# Designing a Binder for a Groove of Tryptophans and Histidines

How do you grip a surface that is greasy and polar at once? The target here is tetratricopeptide repeat protein 38 from Strongyloidea, and the sequence shown may be only one domain of it. Its binding site is mostly helical. Large tryptophans and small alanines ask for nonpolar partners, while a cluster of histidines and some exposed backbone ask for hydrogen bonds. A binder has to serve both needs side by side.

Every structure and every effect on binding in this handout was computed by a structure prediction model, not measured at the bench, so whether any of these designs really binds is unknown.

Target sequence: MWAFGLEECEQYDQAEKEAVKALNLNRFDCWATHARAHCMLMQGRMDEGINFMESTVEEWSPGWIIATHNYWHNTLFYIEKGDYETPLTIFDNEVCRRANKNNHSVLEMADAASLLWRLELEGVDVGDR

The binder is a 74-residue miniprotein that meets the target with its helices 1 and 3.

Starting binder sequence: SEEEYRAEYRRDLNEQERILEEAFKAFARGEDLQEVLGRKMKDKSPSFKAKVLHVAPEYEAIMRELMRLFGERQ

Structure prediction before any mutation:
């Protein structure tokens, strides 16, 4: 059974409370970081999402696939605020760099391509990326 | 100890990420994602599985959108 199905039937507030509990036990828990970021995104709390992701980056960025995905989530907060330059910087410095370093991991490449597509939908010239 | 807890967390994380990558490679080739994940996690604890299953639908949605847009056959 997909864990997503059960959590979709509950309030995002409860899912966030569980993520915060997990982070209180282990500040390096990138799964809990992702879960909390997702709640903030779905609730439209973009400034809070950015502050949370950037204040915790040292704890989750040493990971692999999930670290790239957490960077991807942070770019979505910026996009929703109409900032299209910061996402490109994050793409170049982290999302794309990590995908290339890790032999084009299918999931890291998916995050990279998804980010560029979202920017193109907003009318952004992504250049030779 | 906290050191032992964090080491166990990191070992589980490494395995969870490997399972995700391999499962989504299989998904891209046309296999059923739920069946692949079930096989790869048959011996794993509920707590281990919950983390993988929590994030997997988001990756599935991303990959399905990309496959539709680029017309890849998988």

In the starting model, helix 1 runs from the target's Asn26 loop past Trp31 to Val106 and Leu107. Helix 3 runs from Trp31 across the histidines to Trp117. Each design below changes the best binder so far, called the parent. Try to answer each question before reading its result.

## The Phe28 loop and Trp31

Is the tyrosine 9 to histidine variant a poorer binder of the target than the parent?

Result: No, it is predicted to be an equivalent binder, and the parent stays. Binder Tyr9, on helix 1, hydrogen-bonds to the backbone of target Phe28 and Cys30 and rests against Phe28 and Asp29. His9 keeps both kinds of contact with Phe28 but loses Cys30 and Asp29, while binder Lys51 gains a salt bridge with Asp29. Histidine is also aromatic and polar, which may be why it can stand in.

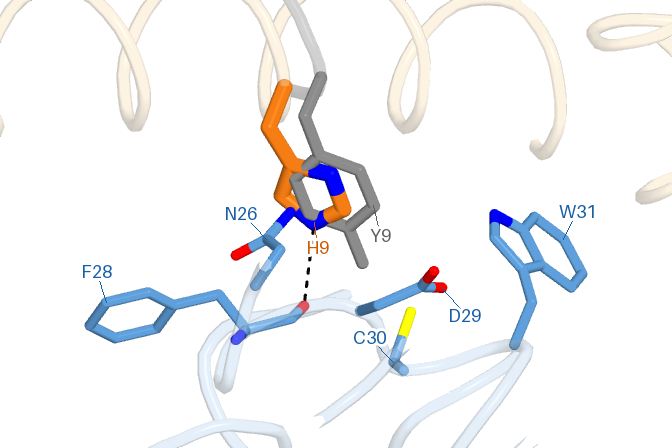
Close-up of tyrosine 9 to histidine, with the old side chain gray, the new one orange, and target residues including Phe28, Asp29 and Cys30 in blue. Only one of the repeated predictions is pictured each time, with dashes for its possible hydrogen bonds; the text follows the consensus of the predictions, so the two can differ.

Answer with up, down, or flat: how does the variant with lysine 51 to aspartate and glutamate 72 to arginine affect binding?

Result: Flat, by prediction; the parent stays. Binder Lys51, on helix 3, lies against target Trp31, and Asp51 does the same. Residue 72 has no steady target contact before or after. The touch on Trp31 probably doesn't depend on a positive charge.

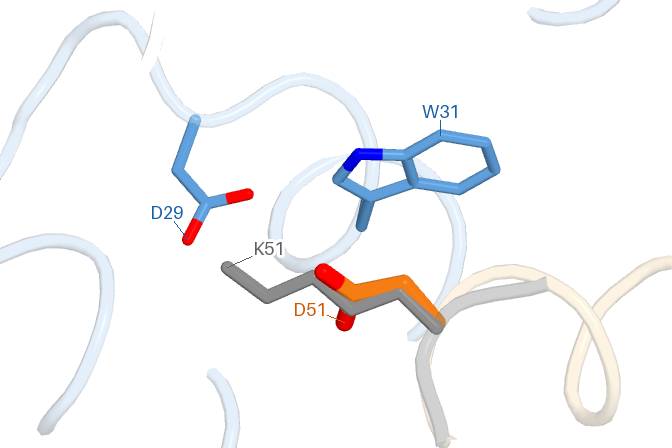
Close-up of lysine 51 to aspartate, with target Asp29 and Trp31.

Would leucine 13 to isoleucine together with tyrosine 59 to histidine strengthen how the binder grips the target?

Result: No, the pair is predicted to weaken the grip, and the parent stays. On helix 1, Leu13 sits against target Trp31, whereas Ile13 touches Cys30 instead. On helix 3, Tyr59 covers target Ile65, His69 and Leu107, and His59 loses Ile65. Binder Tyr9 also swaps its contacts with Phe28 and the Cys30 backbone for a hydrogen bond to Asp29. Histidine is smaller and more polar than tyrosine, so it may suit the nonpolar part of this pocket less well, but the two mutations can't be separated.

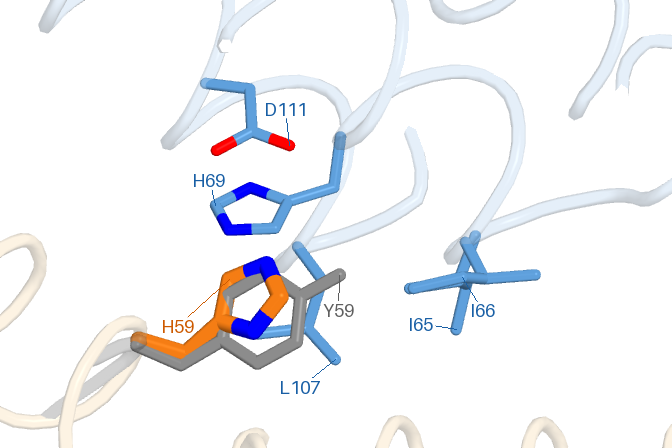
Close-up of tyrosine 59 to histidine, with target residues including Ile65, His69 and Leu107.

## Helix 3, from Trp31 to the alanines

Is the variant with lysine 51 to glutamine and tyrosine 59 to phenylalanine a poorer binder of the target than the parent?

Result: No, it is predicted to be an equivalent binder; the parent stays. Gln51 still rests on target Trp31, and Phe59 still covers Ile65, His69 and Leu107. Phenylalanine lacks only tyrosine's hydroxyl, which had no target hydrogen bond in the parent, so its loss probably costs little.

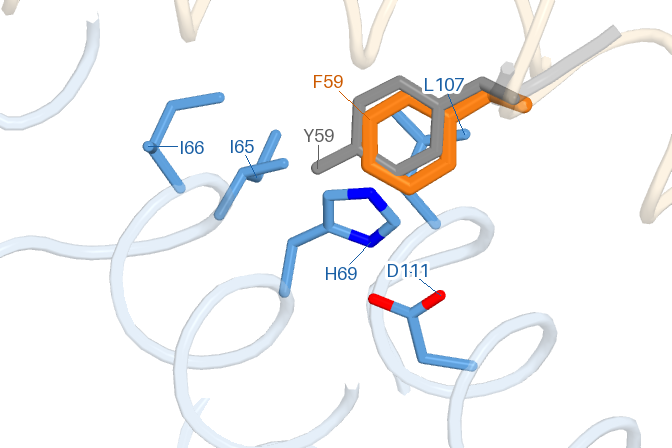
Close-up of tyrosine 59 to phenylalanine, with target residues including Ile65, His69 and Leu107.

Answer with up, down, or flat: how does the variant with isoleucine 62 to tyrosine and leucine 66 to phenylalanine affect binding?

Result: Down, by prediction, so the parent stays. Both residues are on helix 3. Tyr62 touches target Trp72 and Ala110, just as Ile62 did. Leu66 lies against Ala110 and Ala113, but Phe66 keeps only Ala113. Two bulkier aromatic rings may be harder to fit here, though the model doesn't show which one matters more.

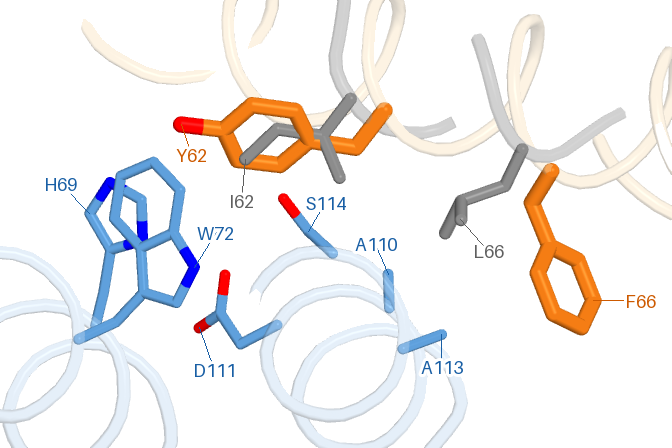
Close-up of isoleucine 62 to tyrosine and leucine 66 to phenylalanine, with target residues including Trp72, Ala110 and Ala113.

## The rim near His34 and the end near Trp117

Would histidine 54 to serine strengthen how the binder grips the target?

Result: Yes, it is predicted to strengthen binding, and this variant becomes the new parent. His54, on helix 3, makes only glancing contact with target His34 and Ala35. Ser54 is just as marginal, grazing Trp31 and His34. Elsewhere, binder Tyr9 now also touches Cys30, and Val55 reaches Ile66. The smaller serine may let its neighbors settle closer. With only one mutation made, the predicted gain belongs to it.

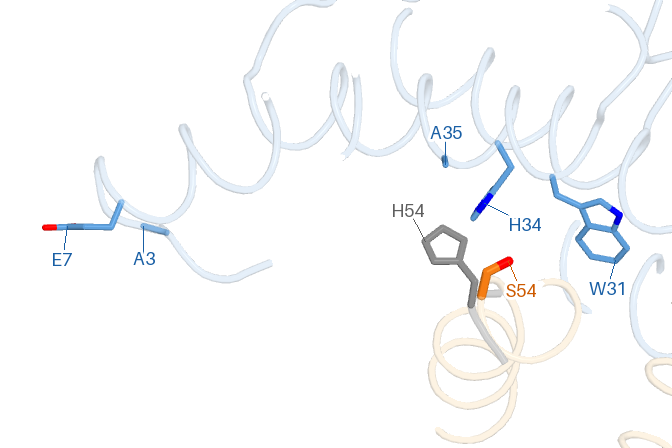
Close-up of histidine 54 to serine, with target residues including Trp31, His34 and Ala35.

Is the variant with asparagine 14 to proline, lysine 51 to glutamine and leucine 69 to valine a poorer binder of the target than the parent?

Result: No, it is predicted to be a better binder, and it becomes the new parent. The contacts don't explain why. Residue 14, on helix 1, has no steady target contact as asparagine or as proline. Gln51 stays on target Trp31, and Val69, near the end of helix 3, stays on Trp117 as Leu69 did. The three mutations arrive together, so none can claim the gain.

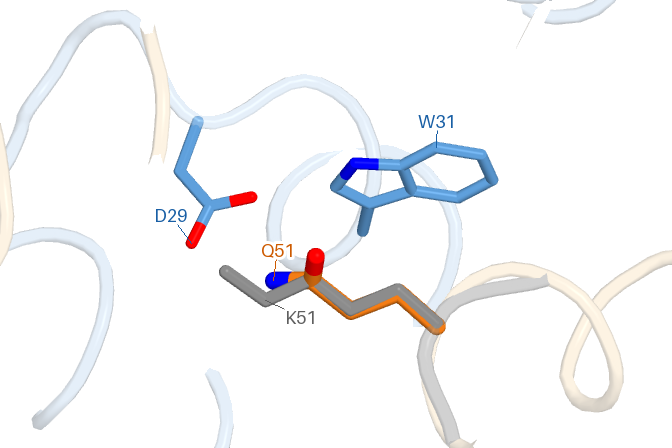
Close-up of lysine 51 to glutamine, with target Asp29 and Trp31.

## The Val106 and Leu107 edge, and Trp117 again

Answer with up, down, or flat: how does the phenylalanine 24 to alanine variant affect binding?

Result: Flat, by prediction; the parent stays. Phe24, on helix 1, rests on target Leu107. Ala24 touches both Leu107 and Val106. Binder Met63 gains contact with Leu107, while Lys25 lets go of Val106. A small nonpolar side chain seems to be enough at this edge.

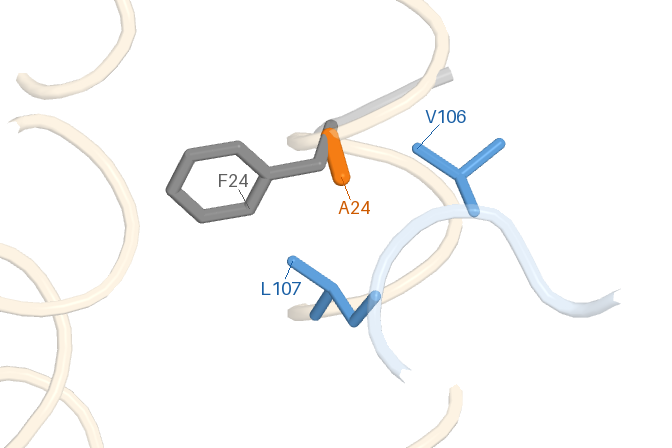
Close-up of phenylalanine 24 to alanine, with target Val106 and Leu107.

Would glutamate 4 to alanine together with phenylalanine 70 to arginine strengthen how the binder grips the target?

Result: Yes, the pair is predicted to strengthen binding, and it becomes the new parent. Residue 4, on helix 1, has no steady target contact either way. Phe70, on helix 3, lies against target Trp117, and Arg70 gives that up. Meanwhile binder Ile62 reaches Ser114, Arg73 forms a salt bridge with Glu120, and Glu17 loses its hydrogen bond to the Trp64 backbone. The new pairing of opposite charges may help, but the credit can't be divided between the mutations.

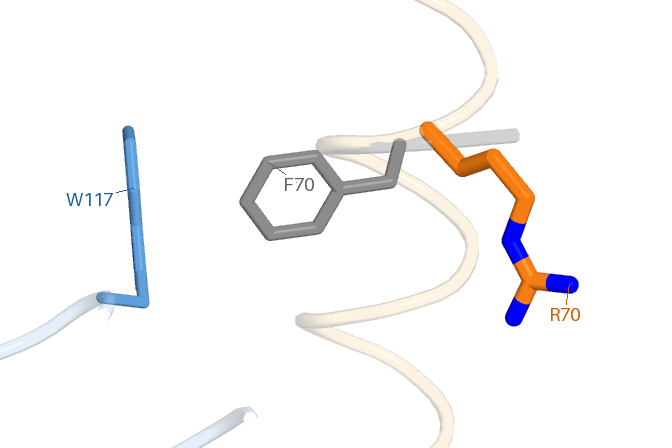
Close-up of phenylalanine 70 to arginine, with target Trp117.

Is the variant with lysine 25 to leucine and valine 52 to leucine a poorer binder of the target than the parent?

Result: No, it is predicted to be an equivalent binder; the parent stays. Leu25, on helix 1, touches target Val106 as Lys25 did, and residue 52, on helix 3, only grazes Trp31 in both versions. Lysine's long carbon chain can already lie against a valine, so leucine may add little.

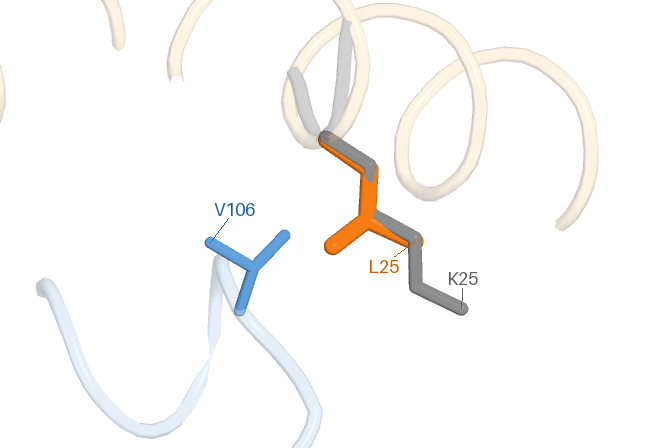
Close-up of lysine 25 to leucine, with target Val106.

## The acids: Glu17 and Glu58

Answer with up, down, or flat: how does the variant with glutamate 17 to aspartate and glutamate 58 to glutamine affect binding?

Result: Down, by prediction, and the parent stays. Glu17, on helix 1, hydrogen-bonds to the backbone of target Ile65 and Ile66 and rests against both, and against Trp64. Asp17 loses those hydrogen bonds and Ile66. Glu58, on helix 3, hydrogen-bonds to four target histidines: 34, 38, 69 and 73. Gln58 only brushes the first three. Binder Tyr5 and Ile62 also lose contacts, with Asp29 and Ser114. A shorter acid and an uncharged amide both seem to be weaker substitutes, though their shares of the loss are unknown.

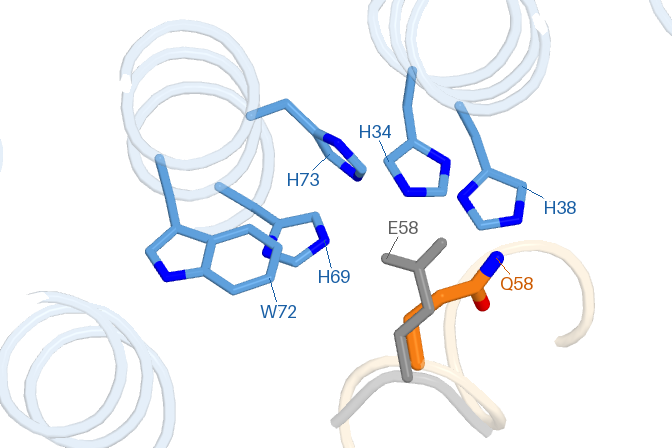
Close-up of glutamate 58 to glutamine, with target residues including His34, His38, His69 and His73.

Would glutamate 17 to proline, glutamine 51 to methionine and leucine 66 to arginine together strengthen how the binder grips the target?

Result: No, the trio is predicted to weaken the grip severely; the parent stays. The model can't place this variant reliably, so its new contacts can't be read. At stake are Glu17's hydrogen bonds to the target backbone, Gln51's touch on Trp31, and Leu66's contact with Ala110 and Ala113. Proline has no polar side chain to replace glutamate's, and arginine brings charge to a nonpolar patch. Either could contribute, but the mutations aren't separated.

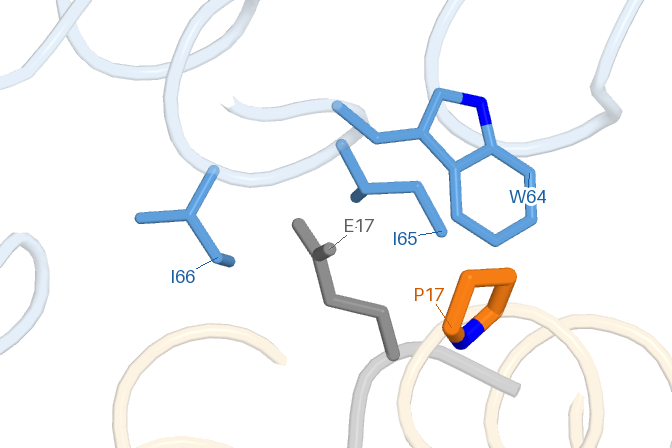
Close-up of glutamate 17 to proline, laid onto the earlier design's pose, with target Trp64, Ile65 and Ile66.

Is the variant with tyrosine 9 to lysine, glutamate 17 to leucine and valine 69 to aspartate a poorer binder of the target than the parent?

Result: Yes, a far poorer binder, by prediction, and the parent stays. Tyr9 hydrogen-bonds to the backbone of target Phe28 and Cys30 and touches the stretch from Phe28 to Trp31; Lys9 keeps no steady contact. Leu17 still rests on Trp64, Ile65 and Ile66 but makes no hydrogen bonds. Asp69 still touches Trp117. Binder Glu21 and Tyr59 lose contacts too, and Glu58 gains one with His38. Losing an aromatic anchor and an acid together probably hurts, though no single mutation can be blamed.

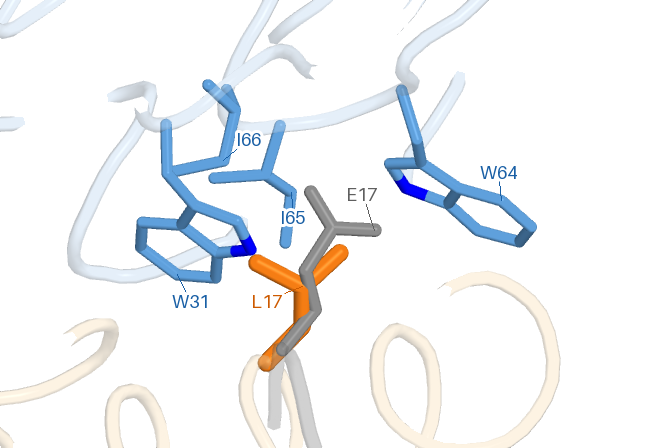
Close-up of glutamate 17 to leucine, with target residues including Trp64, Ile65 and Ile66.

## Both helices revisited

Answer with up, down, or flat: how does the lysine 25 to arginine variant affect binding?

Result: Flat, by prediction; the parent stays. Lys25 rests on target Val106, while Arg25 only skims it. That contact probably contributes little.

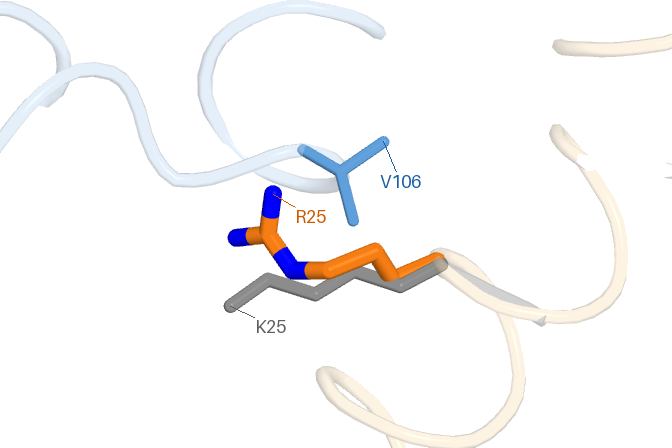
Close-up of lysine 25 to arginine, with target Val106.

Would tyrosine 5 to arginine, phenylalanine 24 to valine and tyrosine 59 to phenylalanine together strengthen how the binder grips the target?

Result: No, binding is predicted to stay roughly where it was, as does the parent. Tyr5, on helix 1, touches target Leu25 and Asn26 and hydrogen-bonds to Asp29; Arg5 keeps only Leu25. Val24 covers Val106 as well as Leu107. Phe59 loses Ile66 but keeps Ile65, His69 and Leu107. Around them, binder Leu20 trades Trp31 for Leu107, Arg6 gains Phe28, Arg73 gains Trp117, Val55 loses Ile66, and Ile62 loses Ser114. These gains and losses may roughly cancel.

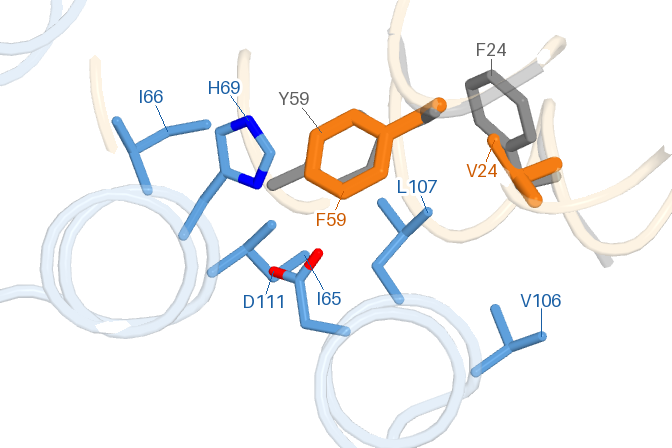
Close-up of tyrosine 59 to phenylalanine and phenylalanine 24 to valine, with target residues including Ile65, His69, Val106 and Leu107.

Is the variant with glutamate 2 to alanine, glutamine 51 to arginine and arginine 73 to asparagine a poorer binder of the target than the parent?

Result: No, it is predicted to be an equivalent binder; the parent stays. Ala2 touches target Leu25 as Glu2 did, and Arg51 stays on Trp31. Asn73, being neutral, loses the salt bridge with Glu120. Binder Tyr5 gains Ala22, and Leu13 loses Cys30. The salt bridge may matter little, or the other changes may make up for it.

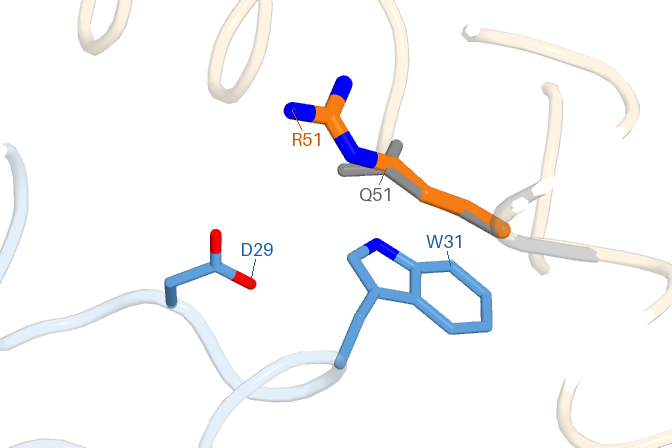
Close-up of glutamine 51 to arginine, with target Asp29 and Trp31.

Answer with up, down, or flat: how does the variant with valine 52 to leucine, glutamate 58 to aspartate and leucine 66 to phenylalanine affect binding?

Result: Down, by prediction; the parent stays. Leu52 grazes target Trp31 just as Val52 did. Asp58 rests on His69 and keeps hydrogen bonds to His34, His69 and His73, but loses His38. Phe66 gives up Ala110 and keeps Ala113. Elsewhere, Glu17 gains a hydrogen bond to the Trp64 backbone, Leu13 loses Cys30, and Arg73 loses its salt bridge with Glu120. Aspartate's shorter side chain may serve the histidine cluster less fully, though Phe66 could share the blame.

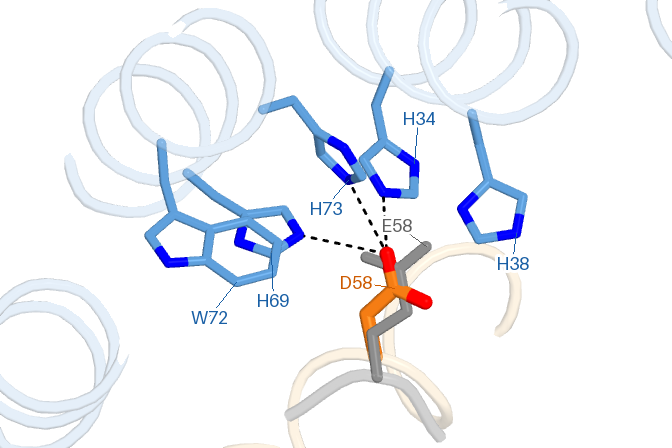
Close-up of glutamate 58 to aspartate, with target residues including His34, His38, His69 and His73.

## The best design

The overall best is the parent that gained alanine 4 and arginine 70. It also carries serine 54, proline 14, glutamine 51 and valine 69 from the earlier steps, and it is predicted to bind far better than the starting design.

Best binder sequence: SEEAYRAEYRRDLPEQERILEEAFKAFARGEDLQEVLGRKMKDKSPSFKAQVLSVAPEYEAIMRELMRVRGERQ

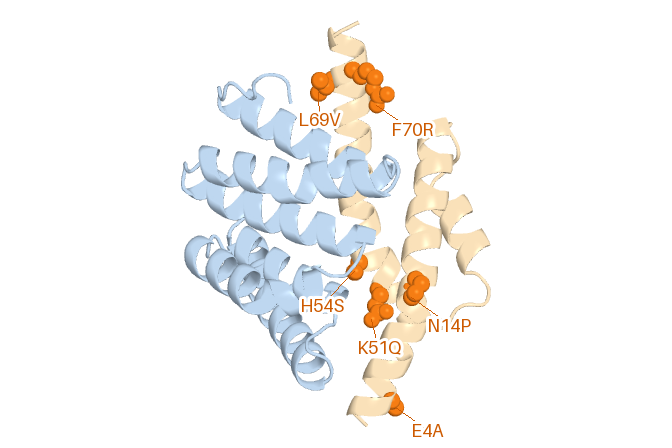
The whole final complex, with the target pale blue, the binder pale orange, and the side chains that differ from the start shown as orange spheres.

## What this target wants from a binder

The predictions favor an acid at the center of each contact helix. Glu58 faces the histidine cluster, and Glu17 meets the backbone at Ile65 and Ile66. Every replacement tried at either position came with a predicted loss, even aspartate, though always alongside other mutations.

Around the acids, the predictions favor nonpolar and aromatic side chains. Position 59 accepts tyrosine or phenylalanine, while histidine appeared only in a weaker pair. Position 9 accepts tyrosine or histidine, and lysine is best avoided, with the caution that it was tried only in a trio. Leu66 suits the alanine patch: phenylalanine appeared in two weaker designs and arginine in a far weaker one. Leu13 and Ile62 are also sensible to keep, on thinner evidence.

Other positions look forgiving. Position 51 tolerates aspartate, glutamine or arginine against Trp31, position 24 needs only something nonpolar, and position 25 accepts leucine or arginine. Valine at 69 keeps contact with Trp117, while aspartate there remains a doubtful choice.

Finally, look beyond the direct contacts. Serine 54 is the one mutation with a predicted gain of its own, and it barely meets the target. The predictions favor keeping the acids and the nonpolar surface around them, then trying small changes at the rim.